Researcher: The target is the Elongation factor G-binding protein C-terminal treble-clef zinc-finger domain-containing protein, or possibly one domain of it.

Target sequence: MQPLTEREIRSSFVNCSKGDAKRMPIPRDLDAQPWDDLDFFGWNDRSMPGRAYLVTPHEDRLVGIAMRYETGGSGRAQLCSICLTTHTGSGVSLLTAKKTGESGRRGNTVGIYMCTDLACSLYARNKRRPALGNRYREDLTDEQKAERVRTNLSAFIDRLSS

Starting minibinder sequence: MIERRLRFGDYTIKYQYDGDVALFIIYARDGSRLRFAALLAQVDPDGEIEVSGEVFPPGASEEERRRWREARRRALREFREDRRRR

The two are predicted to dock like this:
């Protein structure tokens, strides 16, 4: 994806208040991010565990999503719904996002099991190694795996307004 | 590490098992597209199989979901048979 500015990131959010978007922590090293290898830009709040954010191109716009998850892990292997990477412990979390508009103001949410570090694009490209290693191999190119990341994430975003 | 590949109708099922965890990737071809489903299973020492993760293709119809569940049942059956031979 193209590099993002802090302003673009803060103005992209669709499921939180304007105040929350102003106050959310954004990584200071935006120009050091591997933008060419990212299908979306995601990060965890370093000061408030269990808060996560992502921003991605969707239907010719940027869409930012604020999410929450319960910290801590299980002893079981878990599967990311976005990149299909297998993790142990807290490597996958149930991330929940408020729905957009009036539905979200009424408290309606959607959930997805997803890489807790939000590094799905890097796992799909073998640019980051999961703790279990790459024991589970696929007969897919990096581009096919990246397309799967984009397709699965797009479907999750569509659930926010459904 | 056990790796198996099998066909079930229009689906190709590949699974890899390391003694504790089995990952199943189920591929369906639809004209020029690839669609993917995945199943993660944990196996305890007693041979009990627990599904701990499942991903369907986005936008799957009810009929398509039924076919995916059939493919999943076949994959788990083949996996159980394969383990019994070991």
């Amino acid at each position: 994806m193209q590099p993002l500015t802090e302003r673009e990131i803060r103005s992209s959010f669709v499921n939180c208040s304007k105040g929350d978007a102003k106050r959310m922590p954004i990584p200071r090293d935006l120009d050091a991010q591997p933008w060419d290898d990212l299908d979306f830009f995601g990060w965890n709040d370093r000061s408030m565990p269990g808060r996560a954010y992502l921003v991605t191109p969707h239907e010719d716009r940027l869409v930012g999503i604020a999410m929450r998850y319960e910290t801590g892990g299980s002893g079981r292997a878990q599967l990311c719904s976005i990149c299909l990477t297998t993790h142990t412990g807290s490597g996958v979390s149930l991330l929940t996002a408020k729905k957009t508009g009036e539905s979200g103001r009424r408290g309606n949410t959607v959930g997805i099991y997803m890489c807790t570090d939000l590094a799905c694009s890097l796992y799909a490209r073998n640019k980051r190694r999961p703790a279990l290693g790459n024991r589970y191999r696929e007969d897919l190119t990096d581009e096919q795996k990246a397309e799967r990341v984009r397709t699965n994430l797009s479907a999750f975003i569509d659930r926010l307004s459904s | 590490m056990i790796e198996r590949r099998l066909r079930f109708g229009d689906y190709t099922i590949k699974y890899q098992y390391d003694g504790d965890v089995a990952l199943f990737i189920i591929y369906a071809r639809d004209g020029s597209r690839l669609r993917f489903a995945a199943l993660l299973a944990q196996v305890d020492p007693d041979g009990e199989i627990e599904v701990s993760g499942e991903v369907f293709p986005p936008g799957a119809s009810e009929e398509e979901r039924r076919r995916w569940r059939e493919a999943r049942r076949r994959a788990l059956r083949e996996f159980r048979e394969d383990r019994r031979r070991r």

Modeller: Every structure and effect here is computed, and none has been confirmed by experiment.

Researcher: Binder V55, in strand 5, rests against target L79, S81 and L84. What does V55->Y do?

Modeller: The predicted effect is neutral, so the starting design remains the incumbent. The tyrosine keeps S81 and L84 and hydrogen-bonds to target N152, but leaves L79. The new polar contact may simply offset the lost hydrophobic one.

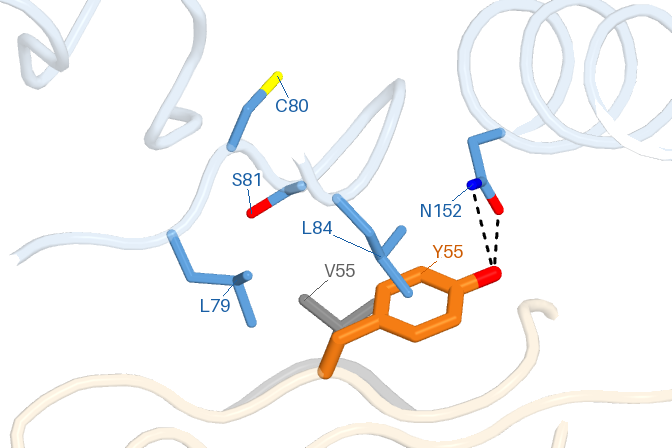
Binder V55->Y near target L79, S81, L84 and N152, with the old side chain gray, the new one orange and target residues blue. Only one of the repeated predictions is pictured each time, with dashes for its possible hydrogen bonds; the description keeps to bonds found in a majority of the models.

Researcher: In the same strand, binder G53 only grazes target L79. What about G53->Q?

Modeller: This has a positive predicted effect and becomes the incumbent. Glutamine lies against target Q78 and L79 and hydrogen-bonds to the L79 backbone. Some contacts shift elsewhere, but the gain probably comes from filling the space glycine left empty with a side chain that can both pack and bond.

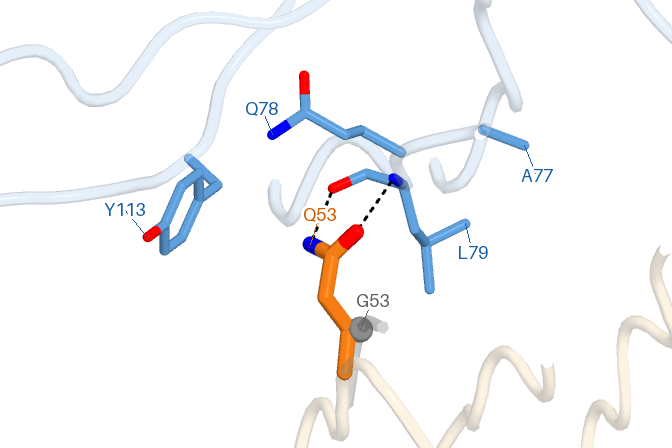
Binder G53->Q beside target A77, Q78, L79 and Y113.

Researcher: Binder Y11, in strand 2, has no lasting contact with the target. How does Y11->F fare?

Modeller: The predicted effect is negligible, and the mutation is not kept. Phenylalanine also stays clear of the target, so the hydroxyl presumably had little to offer the interface.

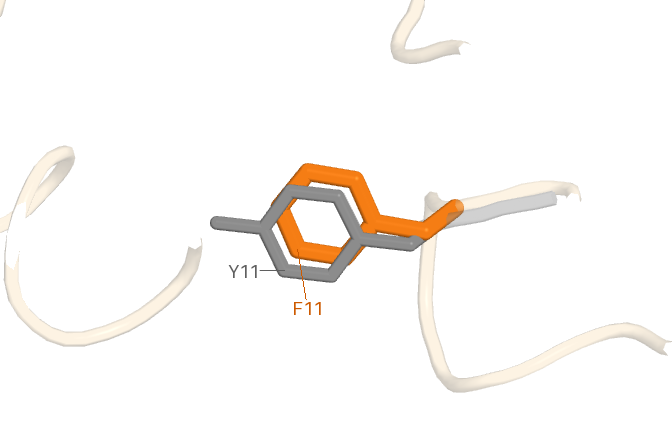
Binder Y11->F, with no target residue close enough to draw.

Researcher: Binder I25, in strand 3, sits against target Y136 and E138. And I25->W?

Modeller: Neutral in the prediction, so isoleucine stays. Tryptophan spans target Y136 through E138 and hydrogen-bonds to E138, while binder K14 and Q16 lose their hydrogen bonds to Y136. The large ring seems to rearrange the hold on this loop without improving it.

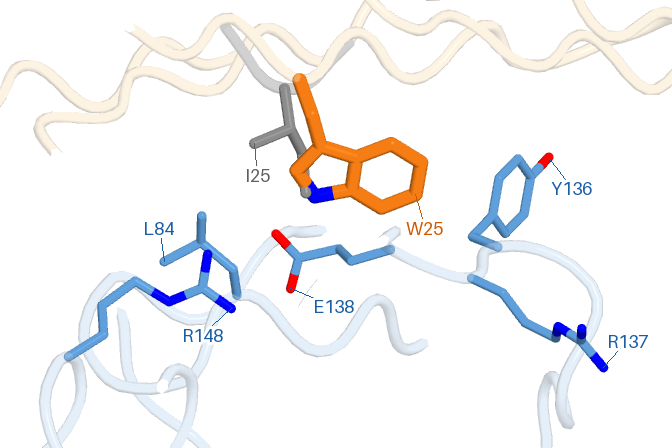
Binder I25->W among target L84, Y136, R137, E138 and R148.

Researcher: Binder S52, in strand 5, just brushes target R76 in the incumbent. What happens with S52->N?

Modeller: The predicted effect is negative, and the mutant is dropped. Asparagine finds no stable partner, and binder Q42 loses both its contact with R76 and its hydrogen bond to the target A77 backbone. The larger side chain may disturb its neighbours' fit against that loop.

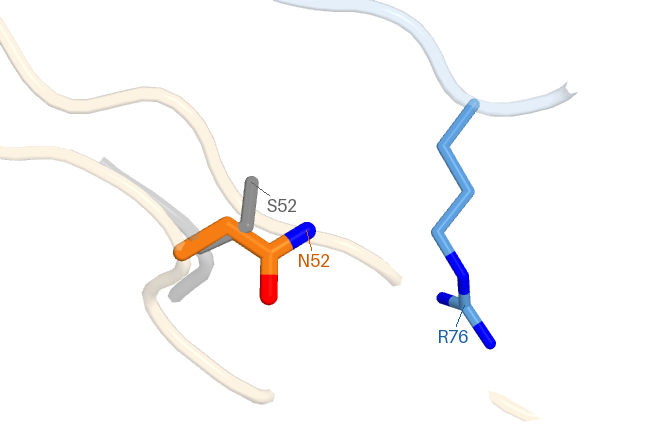
Binder S52->N near target R76.

Researcher: Take L40->E/S52->H/Q53->S. Binder L40, in strand 4, covers target A77, Q78 and L79, while S52 skims R76 and Q53 holds Q78 and L79.

Modeller: The incumbent stands, as the predicted effect is strongly negative. E40 retains only L79, H52 leans on R76, and S53 keeps the backbone hydrogen bond without the packing. A charge on a largely nonpolar patch and a shorter residue at 53 are plausible costs, though they cannot be separated here.

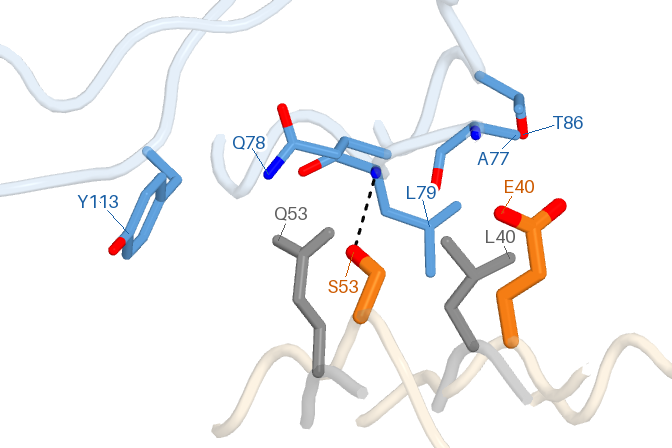
Binder L40->E and Q53->S with target A77, Q78, L79, T86 and Y113.

Researcher: Binder Q42, in strand 4, touches target R76 and hydrogen-bonds to the A77 backbone. What comes of Q42->N?

Modeller: A strongly negative predicted effect, so glutamine remains. Asparagine still meets R76 but no longer reaches A77, and binder K14 and Q16 lose hydrogen bonds to target Y136. A new salt bridge from binder D44 to R76 does not compensate. Being a methylene shorter probably leaves the side chain unable to span this site.

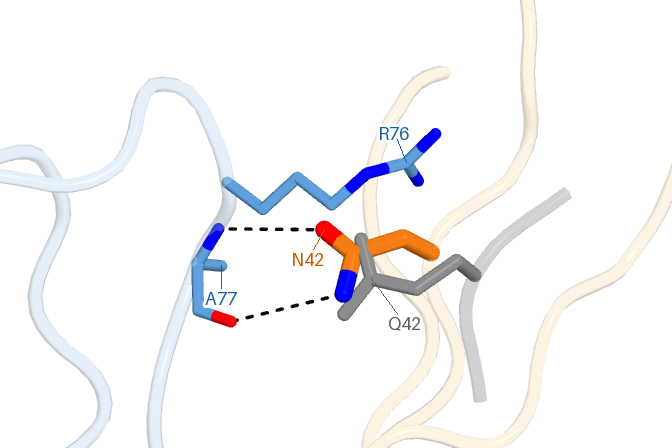
Binder Q42->N beside target R76 and A77.

Researcher: What about Y27->F/F36->Y/Q53->G? Binder Y27, in strand 3, hydrogen-bonds to target E138 and touches L140. F36, in strand 4, lies against R148, and Q53 against Q78 and L79.

Modeller: The combination is negative in the prediction and is set aside. F27 loses its hold on the target, Y36 contacts L140 and R148, and G53 hardly reaches L79. Undoing the earlier glutamine gain could account for the decline, so the aromatic swaps cannot be judged individually.

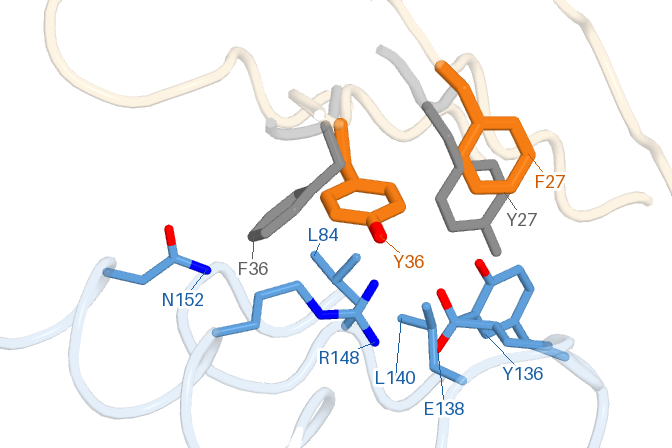
Binder F36->Y and Y27->F with target L84, Y136, E138, L140, R148 and N152.

Researcher: Consider R5->Y/Y27->H/L40->Q. Binder R5, in strand 1, forms a salt bridge with target D139, Y27 engages E138 and L140, and L40 covers A77 through L79.

Modeller: Here the predicted effect is strongly negative, and nothing is carried forward. The binder cannot be placed reliably, so there are no new contacts to interpret. Removing a charge pair while making a hydrophobic contact polar may weaken separate parts of the interface at once.

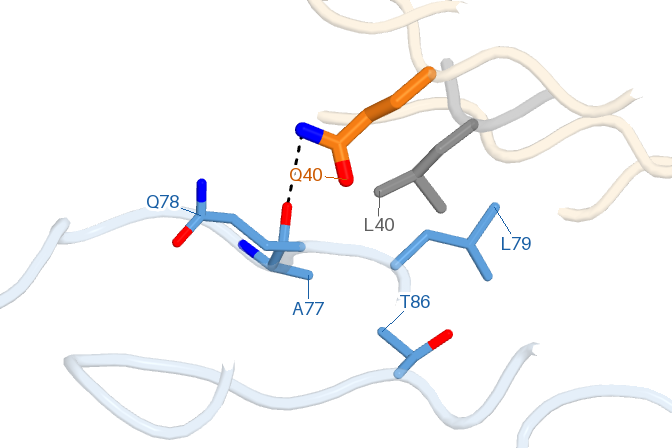
Binder L40->Q with target A77, Q78, L79 and T86.

Researcher: Binder K14, in strand 2, packs against target Y136, has hydrogen bonds involving the Y136 and R137 backbone, and forms a salt bridge with D139. What does K14->H do?

Modeller: Its predicted effect is positive, making this the incumbent. Yet histidine only grazes R137, binder Y27 lets go of E138 and L140, and Q16 loses a hydrogen bond to Y136. The contacts do not explain the improvement, although they suggest the lysine's interactions were dispensable.

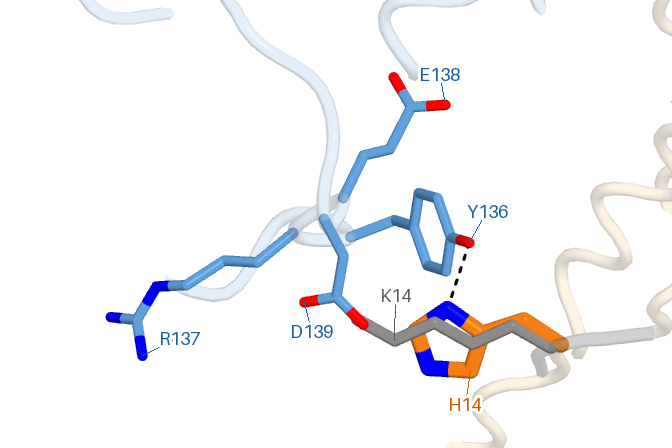
Binder K14->H near target Y136, R137, E138 and D139.

Researcher: How about R5->E/F36->K/Q42->A? Binder R5 pairs with target D139, F36 now rests on L140 and R148, and Q42 engages R76 and A77.

Modeller: The mutant is discarded for a strongly negative predicted effect, with no dependable binding arrangement. In the incumbent's geometry, glutamate would face the negative D139, lysine would face the positive R148, and alanine would probably fall short of A77. Any of these could contribute.

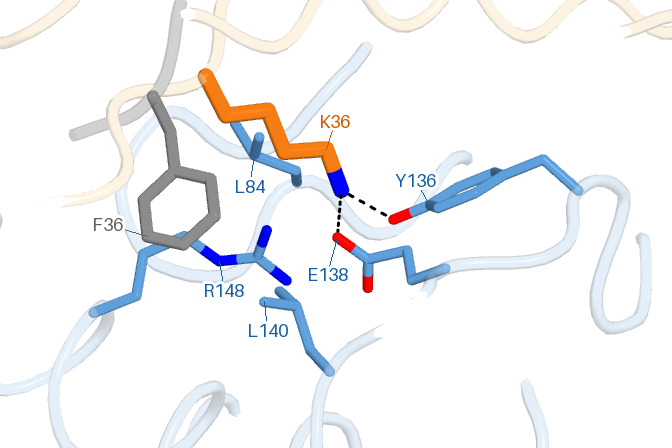
Binder F36->K with target L84, Y136, E138, L140 and R148.

Researcher: And H14->Y/Q16->W/Q53->Y? Binder H14 lightly touches target R137, its strand neighbour Q16 lies on Y136, and Q53 holds Q78 and L79.

Modeller: The predicted effect is heavily negative, leaving the incumbent in place. No trustworthy complex emerges. These bulky rings may crowd a sheet that already lies close to the target, but no single one can be blamed.

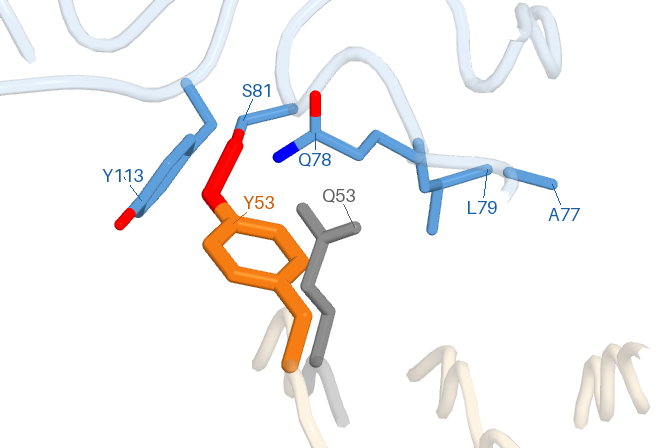
Binder Q53->Y with target A77, Q78, L79, S81 and Y113.

Researcher: Back at binder Q42, with its R76 contact and hydrogen bond to target A77, what does Q42->H give?

Modeller: A neutral predicted effect, so Q42 is retained. Histidine packs against both R76 and A77 without the hydrogen bond. Set beside asparagine, this suggests that reaching A77 matters more than the particular kind of contact.

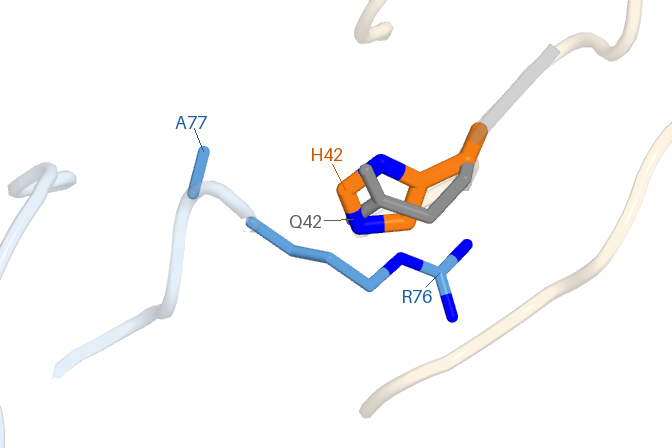
Binder Q42->H beside target R76 and A77.

Researcher: Binder A38, in strand 4, sits against target L84. What is the effect of A38->L?

Modeller: Strongly negative in the prediction, so alanine stays. Leucine touches target L79 as well as L84, but binder I25, which rests on L84 in this incumbent, loses that contact. The chemistry suits the patch, so size is the likely problem: leucine may wedge into a space that alanine already fills.

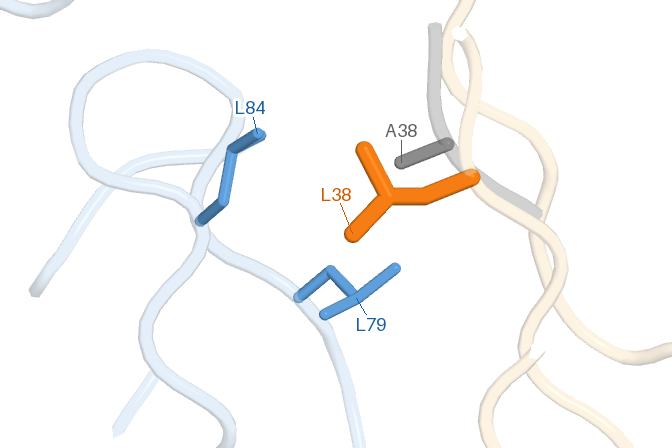
Binder A38->L next to target L79 and L84.

Researcher: Binder E50, in strand 5, makes a salt bridge with target R76. What follows from E50->A?

Modeller: The predicted effect is negative, and glutamate is kept. Alanine makes no persistent target contact and the rest of the interface looks unchanged, which points to the charge pair as a useful contribution.

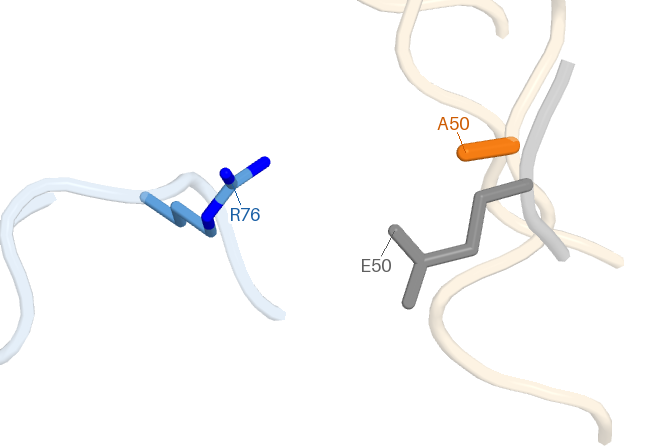
Binder E50->A near target R76.

Researcher: Take H14->M/I25->L/L40->A. Binder H14 skims target R137, I25 rests on L84, and L40 covers A77 through L79.

Modeller: Together they have a strongly negative predicted effect and are not adopted. M14 and L25 both lie against target E138, L25 leaves L84, and A40 scarcely meets L79. Thinner hydrophobic packing on these target leucines is a likely cause, though the individual shares are unknown.

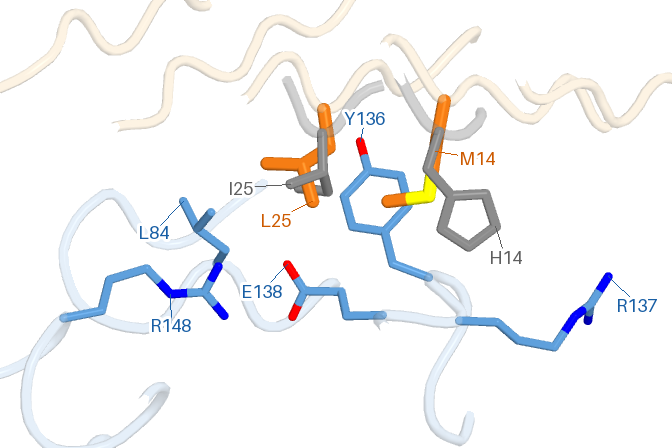
Binder I25->L and H14->M with target L84, Y136, R137, E138 and R148.

Researcher: What about Y11->F/Q42->H/R65->L? Binder Q42 engages target R76 and A77, while neither Y11 nor R65, in helix 1, holds a target contact.

Modeller: The predicted effect is positive, and all three mutations enter the incumbent. H42 again packs against R76 and A77, while F11 and L65 stay off the target, so the contacts leave the gain unexplained. Y11->F and Q42->H were each neutral alone, but R65->L has no mutant of its own, so the credit belongs to the combination.

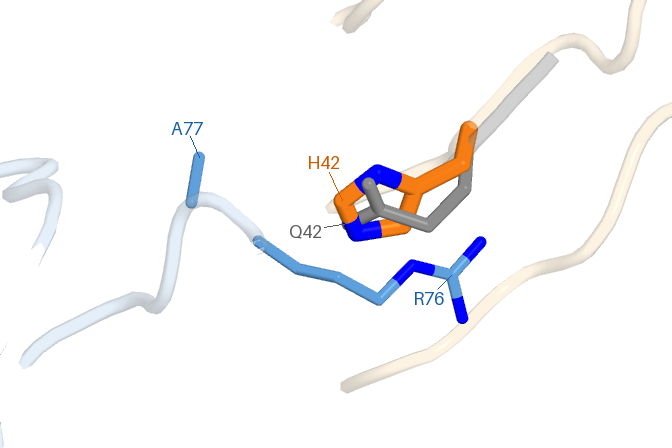
Binder Q42->H with target R76 and A77.

Researcher: In strand 4, binder R33 brushes target E147, L34 brushes L140 and Q144, and A38 sits on L84. How does R33->E/L34->G/A38->N fare?

Modeller: With a strongly negative predicted effect, it leaves the incumbent unchanged. E33 and G34 lose touch with the target. N38 keeps L84 and hydrogen-bonds to target E138, but binder I25 loses L84 and F36 loses R148. This echoes the apparent crowding from leucine at 38, although glycine could also loosen the strand.

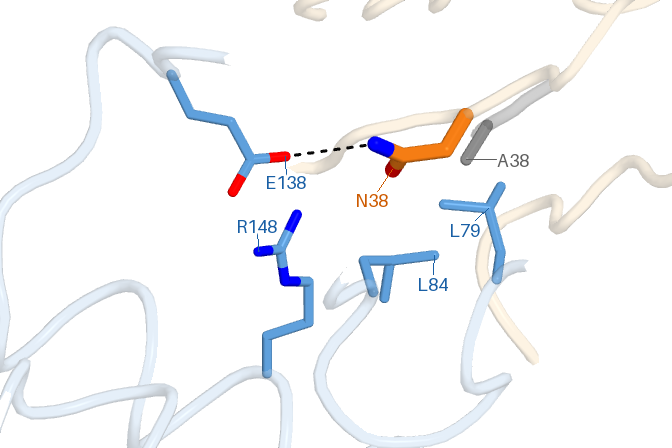
Binder A38->N with target L79, L84, E138 and R148.

Researcher: Which design is best overall?

Modeller: The one carrying Y11->F/K14->H/Q42->H/G53->Q/R65->L. Its predicted effect relative to the start is strongly positive, and its interface is modelled with confidence.

Final sequence: MIERRLRFGDFTIHYQYDGDVALFIIYARDGSRLRFAALLAHVDPDGEIEVSQEVFPPGASEEELRRWREARRRALREFREDRRRR

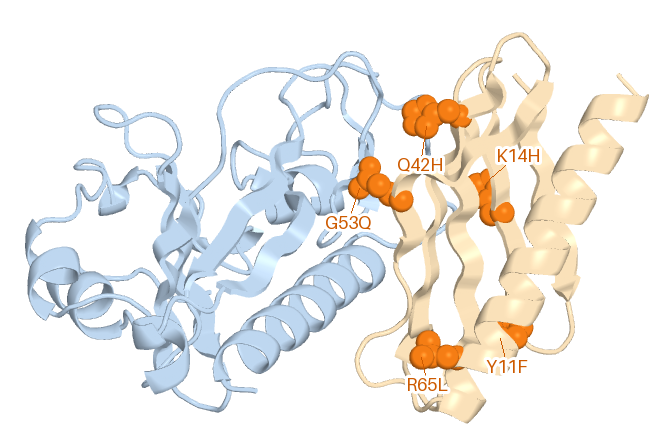
The final complex, with the target pale blue, the binder pale orange and side chains that differ from the start as orange spheres.

Researcher: What does this target want from a binder?

Modeller: The predictions favor a sheet that fits closely over target A77 through L79 and L84. On the binder, that means a small alanine at 38, hydrophobic I25 and L40 around it, and a glutamine at 53 that packs and bonds to the L79 backbone. At the R76 end, they favor an acidic residue at 50, serine over asparagine at 52, and glutamine or histidine at 42 to reach A77.

Along the target's R135 to L140 loop, the best model pairs binder R5 with D139 and D18 with R135, sets Q16 and L23 against Y136, and places F36 on L140 and R148. Those roles rest on modelled contacts more than on isolated mutations. Histidine is preferred to lysine at 14, for reasons that remain unclear.

The predictions argue against enlarging 38, shortening 42 or 53, or removing the charge at 50. Making 40 small or polar and placing like charges opposite D139 or R148 also look unfavorable, though only in combined mutants. Extra aromatic bulk at 25 or 55 brings new hydrogen bonds but no predicted gain.